Substitutions in a minibinder against an archaeal photolyase/cryptochrome alpha/beta domain-containing protein

The binder covers a surface of this archaeal photolyase/cryptochrome alpha/beta domain-containing protein that is built from helices and the loops beside them. Exposed leucines and a phenylalanine offer nonpolar footing, the loops offer backbone groups for hydrogen bonding, and several arginines lie around them. All structures and binding outcomes described here come from computation, and none has been measured in an experiment.

Target sequence: MQLHWHRRTLQPSPNPALSTAFTAAKQEDSRLVSVFVLDDAILSRADGLGVAFMLGSLRELRDWYRGHGGDLVIQHGDPTDVVGRIARSIGADRVVWNEDHSQLARGRDRAVQRALTRTGVAYTSVSNEPPTEVNSSTTLPSNPEAYLANPHDLGIETGAVPQLSDLGEDEYDSAPLTAGTESARKRLRALSNGTTYRRCDDTG

Starting binder, 79 residues: SSDLEIDKVKETEDPDVLKVIFKDIILEGYAAFELVFSDGEVERFAIQDDSIKSKEDAREAIARLLSDNLGFDYEKLRQ

Backbone model:
């Protein structure tokens, strides 16, 4: 059994870690489960727009997993505790995630690595390298359903994708926010023309 | 309101936009920034671009957007 941990990459493709987990599941005649952790430390510091995009991405991602006979496990808590607990509960041979390129993120990754090592769970952090890897580790199998486990069959609570209000994000929506590239262009052009400069006048 | 961690702050030469605050990205394909106006008002923006994989990519995407639509100097912003 493979455990794939979604971090910043909330899509099935391109996703080097997910592709690696599918490859390992195929080679080892096993299956994979994917998890996302709602981390309060990150959520308490997040912009309301960033949280809204994250929640929307999680819904689309879960729909993709469910469309292929799996599910996305979503649990709230500390990643070191949640990932370790799920890995033990499903009998995971390893946990797989995408490497974060920042030094601070690598420090956090080491905390998860130490927790997994203490519990005897292997791990692989996959490099998310530049364009030369187009054919290497981002291809999904043509039949993803063959390699996805249903977490319900393993006794794993899959959780819900919360609403913004469930996370206390109402205060994050208090300031003017323009979301989306075309909406941003429209708003910036309006500011350039002076028609709505220094007004909270948002048609979006 | 809670903010993303700040990546960097750039002062502008625009008479009405005091500075641009570049936000640290949470997600791949996502960039966020704030405009701080000379009167103290703030406007927040987020954009999606599948090519954004790093802070540098996000800075370039924001700088391009602001250059194209507000006439800011792209090279000064992305530094």
């Amino acid at each position: 059994m493979q455990l794939h941990w979604h971090r910043r990459t909330l899509q099935p493709s391109p996703n080097p870690a997910l592709s690696t987990a599918f490859t390992a599941a195929k080679q080892e005649d096993s299956r994979l489960v994917s998890v996302f952790v709602l981390d309060d430390a990150i959520l308490s510091r997040a912009d309301g727009l960033g949280v809204a995009f994250m929640l929307g991405s999680l819904r689309e991602l879960r729909d993709w997993y469910r469309g292929h006979g799996g599910d996305l496990v979503i649990q709230h808590g500390d990643p070191t505790d949640v990932v370790g607990r799920i890995a033990r509960s499903i009998g995971a041979d390893r946990v797989v995630w995408n490497e974060d390129h920042s030094q601070l993120a690598r420090g956090r990754d080491r905390a998860v690595q130490r927790a997994l090592t203490r519990t005897g769970v292997a791990y692989t952090s996959v490099s998310n390298e530049p364009p030369t890897e187009v054919n290497s580790s981002t291809t999904l199998p043509s039949n993803p359903e063959a390699y996805l486990a249903n977490p319900h069959d393993l006794g794993i609570e899959t959780g819900a994708v919360p609403q913004l209000s469930d996370l206390g994000e109402d205060e994050y929506d208090s300031a003017p926010l323009t979301a989306g590239t075309e909406s941003a262009r429209k708003r910036l052009r309006a500011l350039s023309n002076g028609t709505t400069y220094r007004r909270c006048d948002d048609t979006g | 309101s809670s903010d993303l961690e700040i990546d960097k702050v750039k002062e502008t030469e625009d008479p009405d936009v005091l500075k641009v605050i570049f936000k640290d990205i949470i997600l791949e394909g996502y960039a966020a920034f704030e405009l701080v106006f000379s009167d103290g008002e703030v406007e927040r923006f987020a954009i999606q671009d599948d090519s954004i994989k790093s802070k540098e990519d996000a800075r370039e995407a924001i700088a391009r957007l602001l250059s194209d639509n507000l006439g800011f100097d792209y090279e000064k912003l992305r530094q």

In the starting model, the binder's third strand pairs backbone to backbone with target Thr178 and Gly180, its second strand and the preceding loop lie against target Phe53, and its second helix covers target Leu188. Every substitution is in the binder. Each mutant is made from, and compared with, the best design so far, called the incumbent.

The first mutant changes Leu35 to Tyr and Phe37 to Tyr, and it is predicted to bind worse than the starting design. Both positions are in the second strand, where Leu35 grazes target Leu188 and Phe37 rests on target Leu191. The mutant has no reliable placement on the target. Added bulk and hydroxyl groups may suit these leucines poorly, although neither substitution is tested alone.

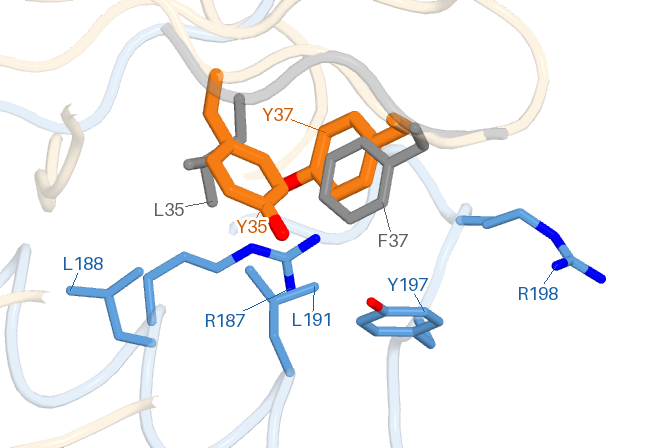
Leu35 to Tyr and Phe37 to Tyr near target Leu188 and Leu191, with old side chains in gray, new ones in orange and target residues in blue. Dashes in these pictures mark polar contacts in a single prediction; some don't hold up in repeat predictions, and the text doesn't count them.

Tyr30 to Met is disfavored by the calculation. The tyrosine, also in the second strand, lies against target Leu49, Gly50 and Phe53 and hydrogen bonds to the Gly50 backbone. With methionine, the binding mode becomes uncertain. A flat ring probably covers the surface exposed at a glycine better than a flexible chain does, and methionine has no hydroxyl to donate the bond.

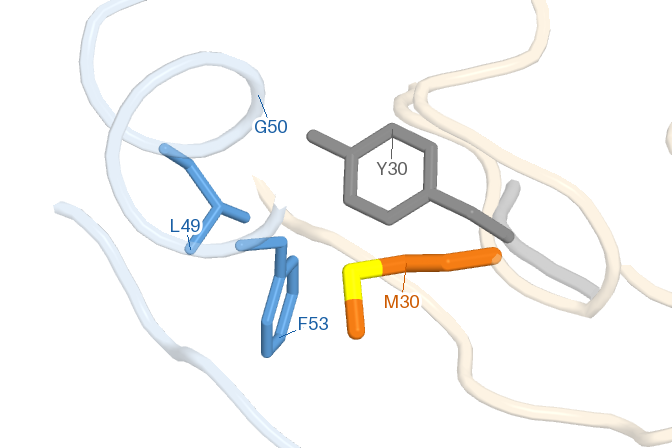
Tyr30 to Met beside target Leu49, Gly50 and Phe53.

Ile26 to Leu with Leu35 to Glu underperforms in silico. Ile26, in a loop, has only glancing contact with target Arg8 and Ala46, as Leu35 does with target Leu188, yet no dependable complex is obtained. Such light contacts explain little. Like the earlier tyrosine, glutamate brings a polar group to position 35, which may disturb the binder's own packing, but the change at 26 could also contribute.

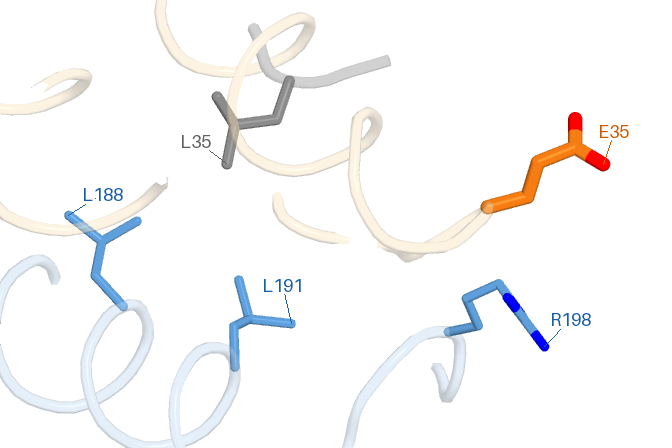
Leu35 to Glu with target Leu188, Leu191 and Arg198.

Combining Ser1 to Asp with Glu28 to Arg is expected to hurt. Ser1 has no lasting contact with the target, whereas the loop residue Glu28 pairs its backbone with target Arg8 and hydrogen bonds to target Thr9 and Asn128. The mutant cannot be positioned with confidence. Placing a positive charge close to a target arginine is the likelier cause, though the two substitutions are not separated.

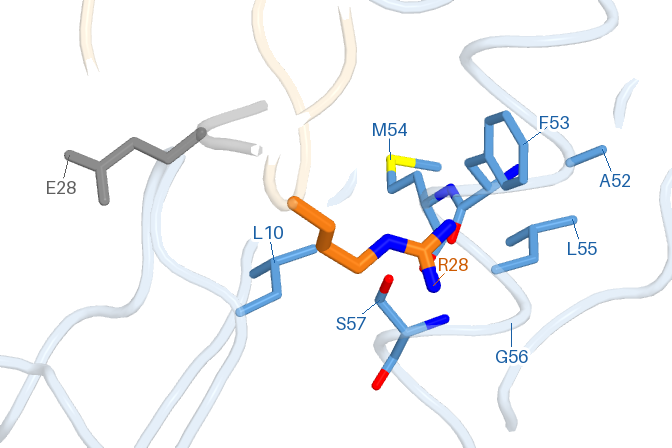
Glu28 to Arg near target Leu10, Phe53 and Met54.

Ile25 to Gly with Ala58 to Lys is predicted to bind better. Ile25 had made a backbone hydrogen bond to target Arg8, while the glycine only brushes target Arg45, Ala46 and Asp47. In the second helix, position 58 goes from no regular contact to a salt bridge with target Asp47. The binder also shifts: its Ile26 forms a backbone hydrogen bond with target Arg45, its Leu27 leaves target Arg8 and gains target Ala46, and its Tyr30 reaches target Met54. Glycine may let the loop settle differently, and lysine complements the aspartate, but the credit cannot be divided. This mutant becomes the incumbent.

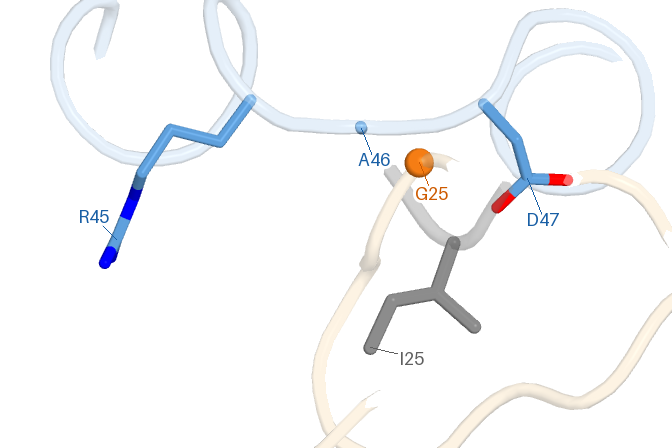
Ile25 to Gly alongside target Arg45, Ala46 and Asp47.

Ala46 to Glu together with Ile47 to Asn is predicted to diminish binding sharply. In the third strand, binder Ala46 sits against target Phe53 while its backbone bonds to target Thr178 and Gly180, and Ile47 leans on target Thr181. No trustworthy arrangement survives the change. Two nonpolar contacts are replaced by polar groups, and the longer glutamate may also crowd the paired backbones.

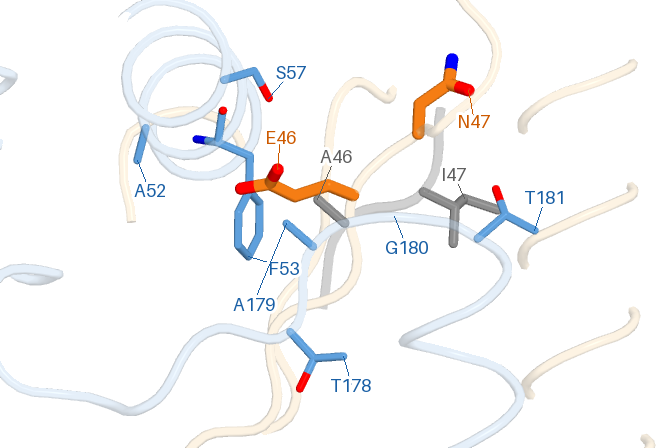
Ala46 to Glu and Ile47 to Asn among target Phe53, Thr178, Gly180 and Thr181.

Ala46 to Arg, on its own, is strongly disfavored by the calculation. The complex again lacks a well-defined structure, so a change at 46 is enough to put the contacts with target Phe53, Thr178 and Gly180 in doubt. Since side chains of either charge accompany a large loss, limited room in a nonpolar site is a more plausible reason than the sign of the charge.

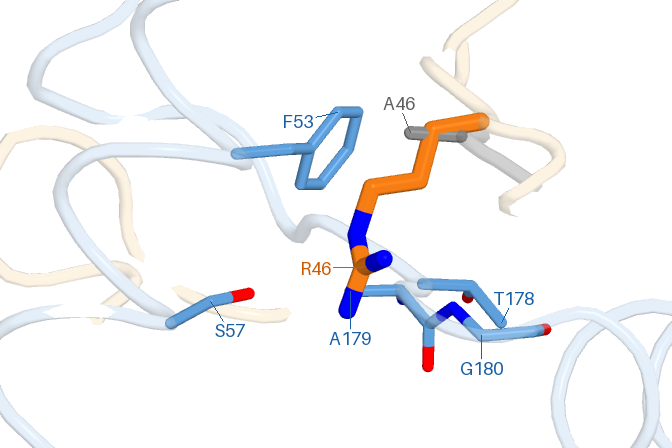
Ala46 to Arg with target Phe53 and the Thr178 to Gly180 segment.

Glu60 to Asp outperforms the incumbent in silico by a wide margin. This position in the second helix makes no sustained contact with the target before or after the side chain is shortened. The binder moves, and its Asp50 loses a hydrogen bond to target Asn128. These contacts do not account for the gain, which may be an indirect effect on how the binder sits. Asp60 is carried forward.

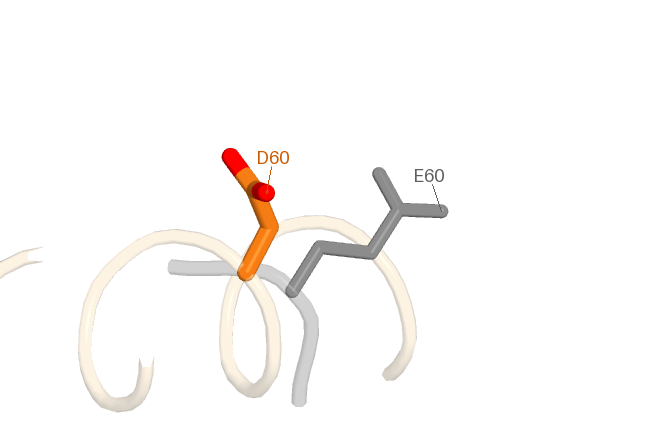
Glu60 to Asp, with no target residue near enough to be drawn.

Ile26 to Gly with Ala32 to Pro is predicted to bind far worse. Ile26 had provided the backbone hydrogen bond to target Arg45, and Ala32, in the second strand, had touched target Leu49. The mutant's position on the target is unresolved. Proline lacks the amide hydrogen used in strand pairing, and a second consecutive glycine could leave the loop too mobile; either might be responsible.

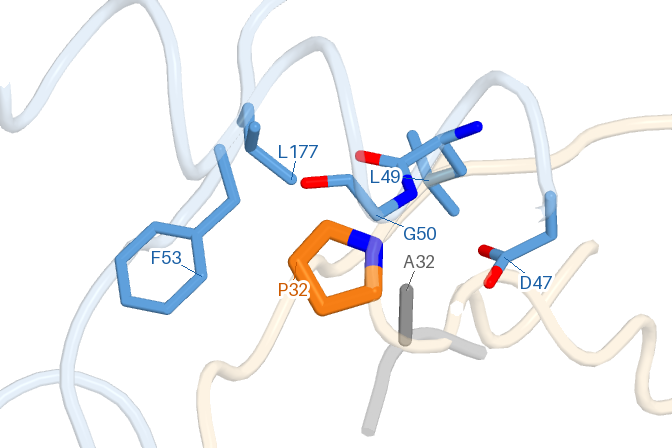
Ala32 to Pro near target Leu49, Gly50 and Phe53.

Ala46 to Ser is expected to hurt considerably. In this incumbent the alanine contacts target Phe53 and bonds through its backbone to target Gly180, whereas the serine version yields no convincing complex. Serine adds only a hydroxyl, which suggests that the site is very tight, or that it penalizes burying a polar group against the aromatic ring.

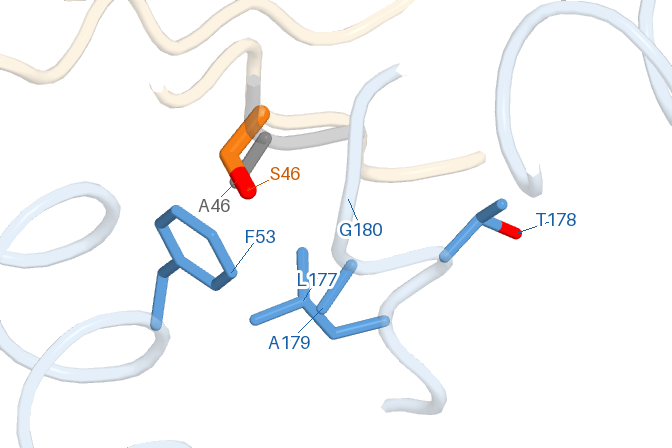
Ala46 to Ser next to target Phe53, Leu177 and Gly180.

Lys53 to Asn is favored by the calculation. The lysine, in the loop after the third strand, had rested on target Ser102; the asparagine hydrogen bonds to target Arg8. A neutral amide can accept a bond from arginine and removes a positive charge from its vicinity, which plausibly explains the gain. The binder shifts as well, so that its Asp16 forms a salt bridge with target Arg199 and its Ile26 lies against target Arg45, while its Glu28 stops packing against target Arg8. Asn53 joins the incumbent.

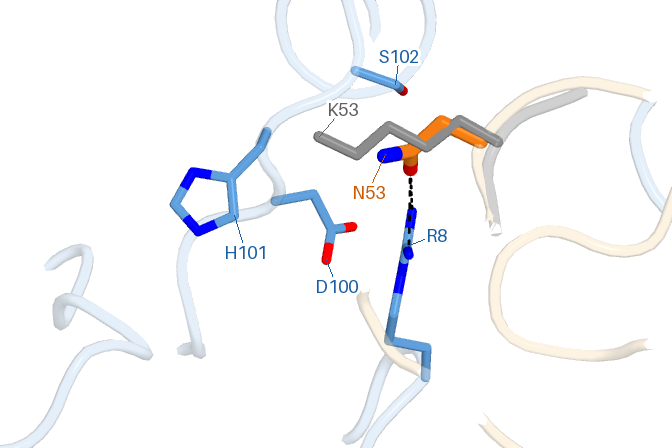
Lys53 to Asn with target Arg8 and Ser102.

Lys8 to Glu plus Asp68 to Glu is predicted to boost binding. These positions, in the first and second helices, hold no persistent target contact in either form. Elsewhere, binder Ile26 gains target Ile42 and binder Glu28 gains target Leu104, while binder Asp16 loses its salt bridge to target Arg199 and binder Glu34 leaves target Leu49. A more negative binder may suit this arginine-rich surface, and glutamate is more comfortable in a helix than aspartate, but the contacts establish neither explanation. Both substitutions are retained.

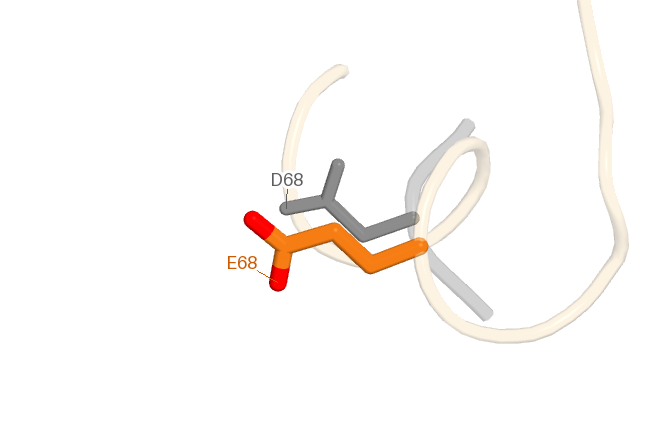
Asp68 to Glu, with no target residue within drawing range.

Ala46 to Leu underperforms badly in silico. The alanine now fits against both target Phe53 and Leu177, with backbone bonds to target Thr178 and Gly180, and the leucine mutant has no credible docking. A nonpolar replacement thus fares poorly too. Taken with glutamate, arginine and serine, this suggests a space with room for little more than a methyl group.

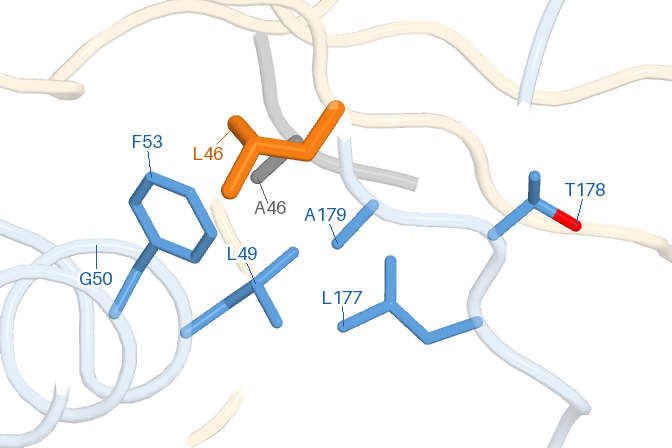
Ala46 to Leu among target Phe53, Leu177 and Thr178.

With Glu43 to Asp, the design is predicted to bind much worse. The glutamate, in the third strand, forms a salt bridge with target Arg187 and lies along target Leu191. Aspartate keeps neither contact and only skims target Tyr197. Other contacts rearrange: binder Arg44, Gln48 and Asp50 gain interactions, but binder Leu27, Glu28 and Asn53 lose their packing on target Val51, Leu104 and Ser102, respectively. Because the charge is unchanged, the loss most likely reflects the shorter reach.

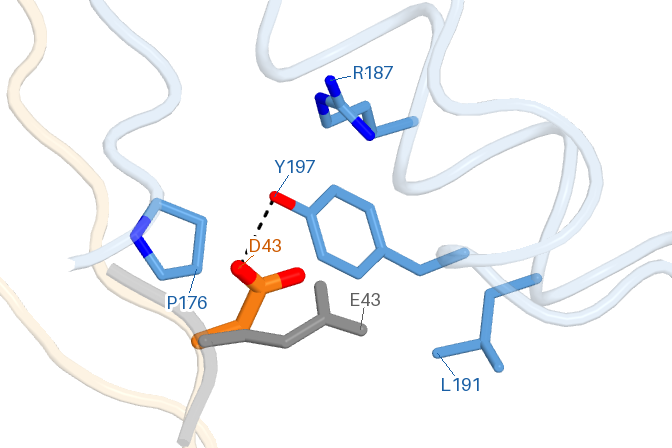
Glu43 to Asp with target Arg187, Leu191 and Tyr197.

The calculation heavily disfavors Tyr30 to Arg. The ring covers target Gly50, Phe53 and Met54 in the incumbent, and with arginine no clear binding mode emerges. Arginine brings a charge to a nonpolar patch and, like methionine, lacks the aromatic ring that seems to fit there.

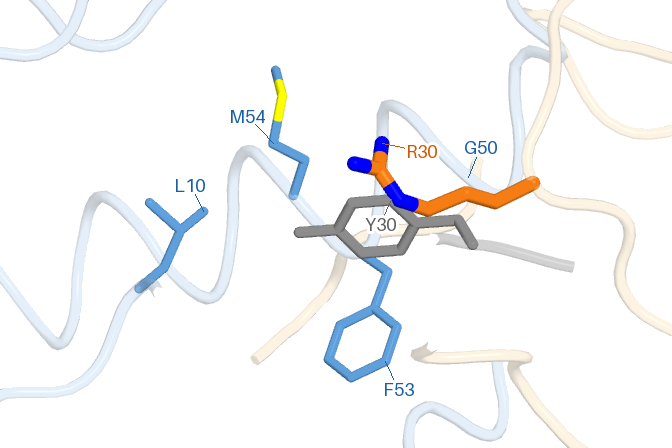
Tyr30 to Arg facing target Gly50, Phe53 and Met54.

Lys23 to Trp with Tyr30 to Ser is predicted to diminish binding greatly. Lys23, in a loop, runs along target Asp47 and Leu49 and hydrogen bonds to target Tyr172, while Tyr30 covers the patch around target Phe53. The modelled complex is too uncertain to assign new contacts. Serine would leave much of that patch bare, consistent with the other replacements at 30, so the effect of tryptophan remains unknown.

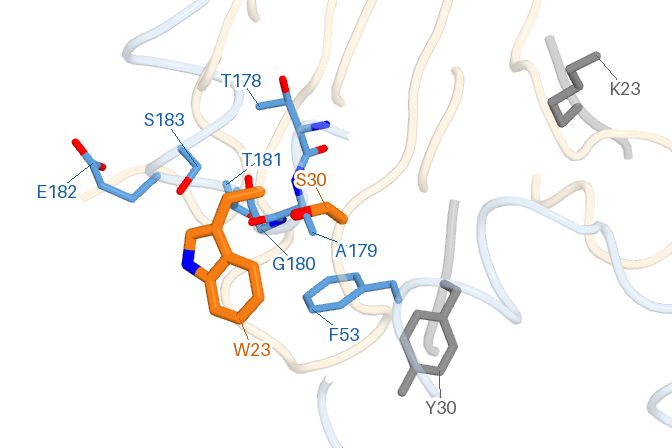
Lys23 to Trp and Tyr30 to Ser, shown with target Phe53 and the Thr178 to Ser183 segment.

Gly25 to Ile paired with Asn69 to Thr is expected to do substantial harm. Gly25 is in only faint contact with target Arg45, Ala46 and Asp47. Asn69, in the second helix, lies against target Arg185 and Leu188 and hydrogen bonds to target Arg189. The mutant finds no secure seat on the target. Restoring isoleucine may obstruct the loop's new position, and the shorter, branched threonine may miss Arg189, but the pair does not show which matters more.

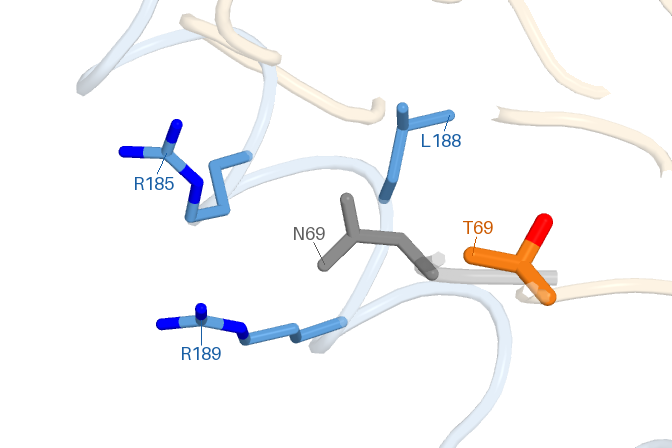
Asn69 to Thr beside target Arg185, Leu188 and Arg189.

Lys58 to Met underperforms the incumbent in silico. The lysine no longer holds its earlier salt bridge to target Asp47, and methionine makes no regular contact either. Binder Gln48 gains a backbone hydrogen bond to target Thr181, while binder Ile26 loses its packing against target Ile42 and Arg45. The effect appears indirect, and the contacts do not reveal how it arises.

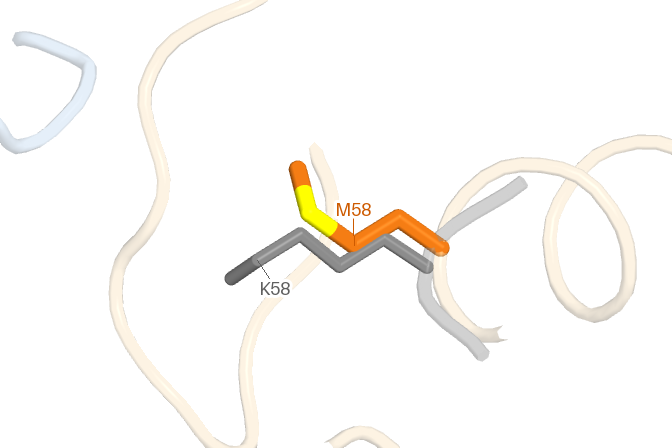
Lys58 to Met, with no target residue close enough to appear.

The best design overall therefore carries Lys8 to Glu, Ile25 to Gly, Lys53 to Asn, Ala58 to Lys, Glu60 to Asp and Asp68 to Glu. It is predicted to bind far better than the starting design, and its interface is modelled with confidence. That interface includes backbone pairing of binder Asp16 and Leu18 with the target strand from Thr196 to Cys200, which the starting model lacks.

Final binder: SSDLEIDEVKETEDPDVLKVIFKDGILEGYAAFELVFSDGEVERFAIQDDSINSKEDKRDAIARLLSENLGFDYEKLRQ

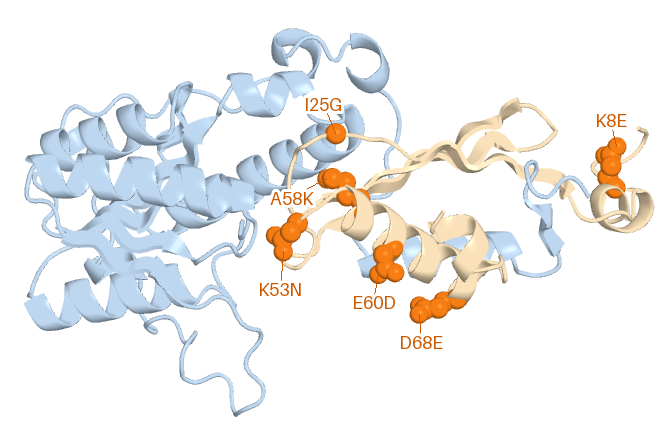
The whole final complex, with the target in pale blue, the binder in pale orange and side chains that differ from the start as orange spheres.

Against this target, the predictions favor a binder strand paired with target Thr178 and Gly180, with alanine at binder position 46 beside target Phe53 and Leu177. They favor tyrosine at 30 over target Gly50, Phe53 and Met54, glutamate at 43 to reach target Arg187, and a neutral hydrogen-bond acceptor such as asparagine at 53 near target Arg8. Binder Phe45, Leu65, Leu66 and Leu70 supply nonpolar cover for target Leu188, although none is varied here. Evidence from paired substitutions, which is less certain, supports keeping binder Gly25, Glu28, Leu35, Phe37 and Asn69. Asp60 and Lys58 are preferred to the residues compared with them, for reasons the final contacts leave open. The changes to avoid, as computed, are anything larger or more polar at 46, loss of the ring at 30, a shorter acid at 43 and, more tentatively, positive charge near target Arg8.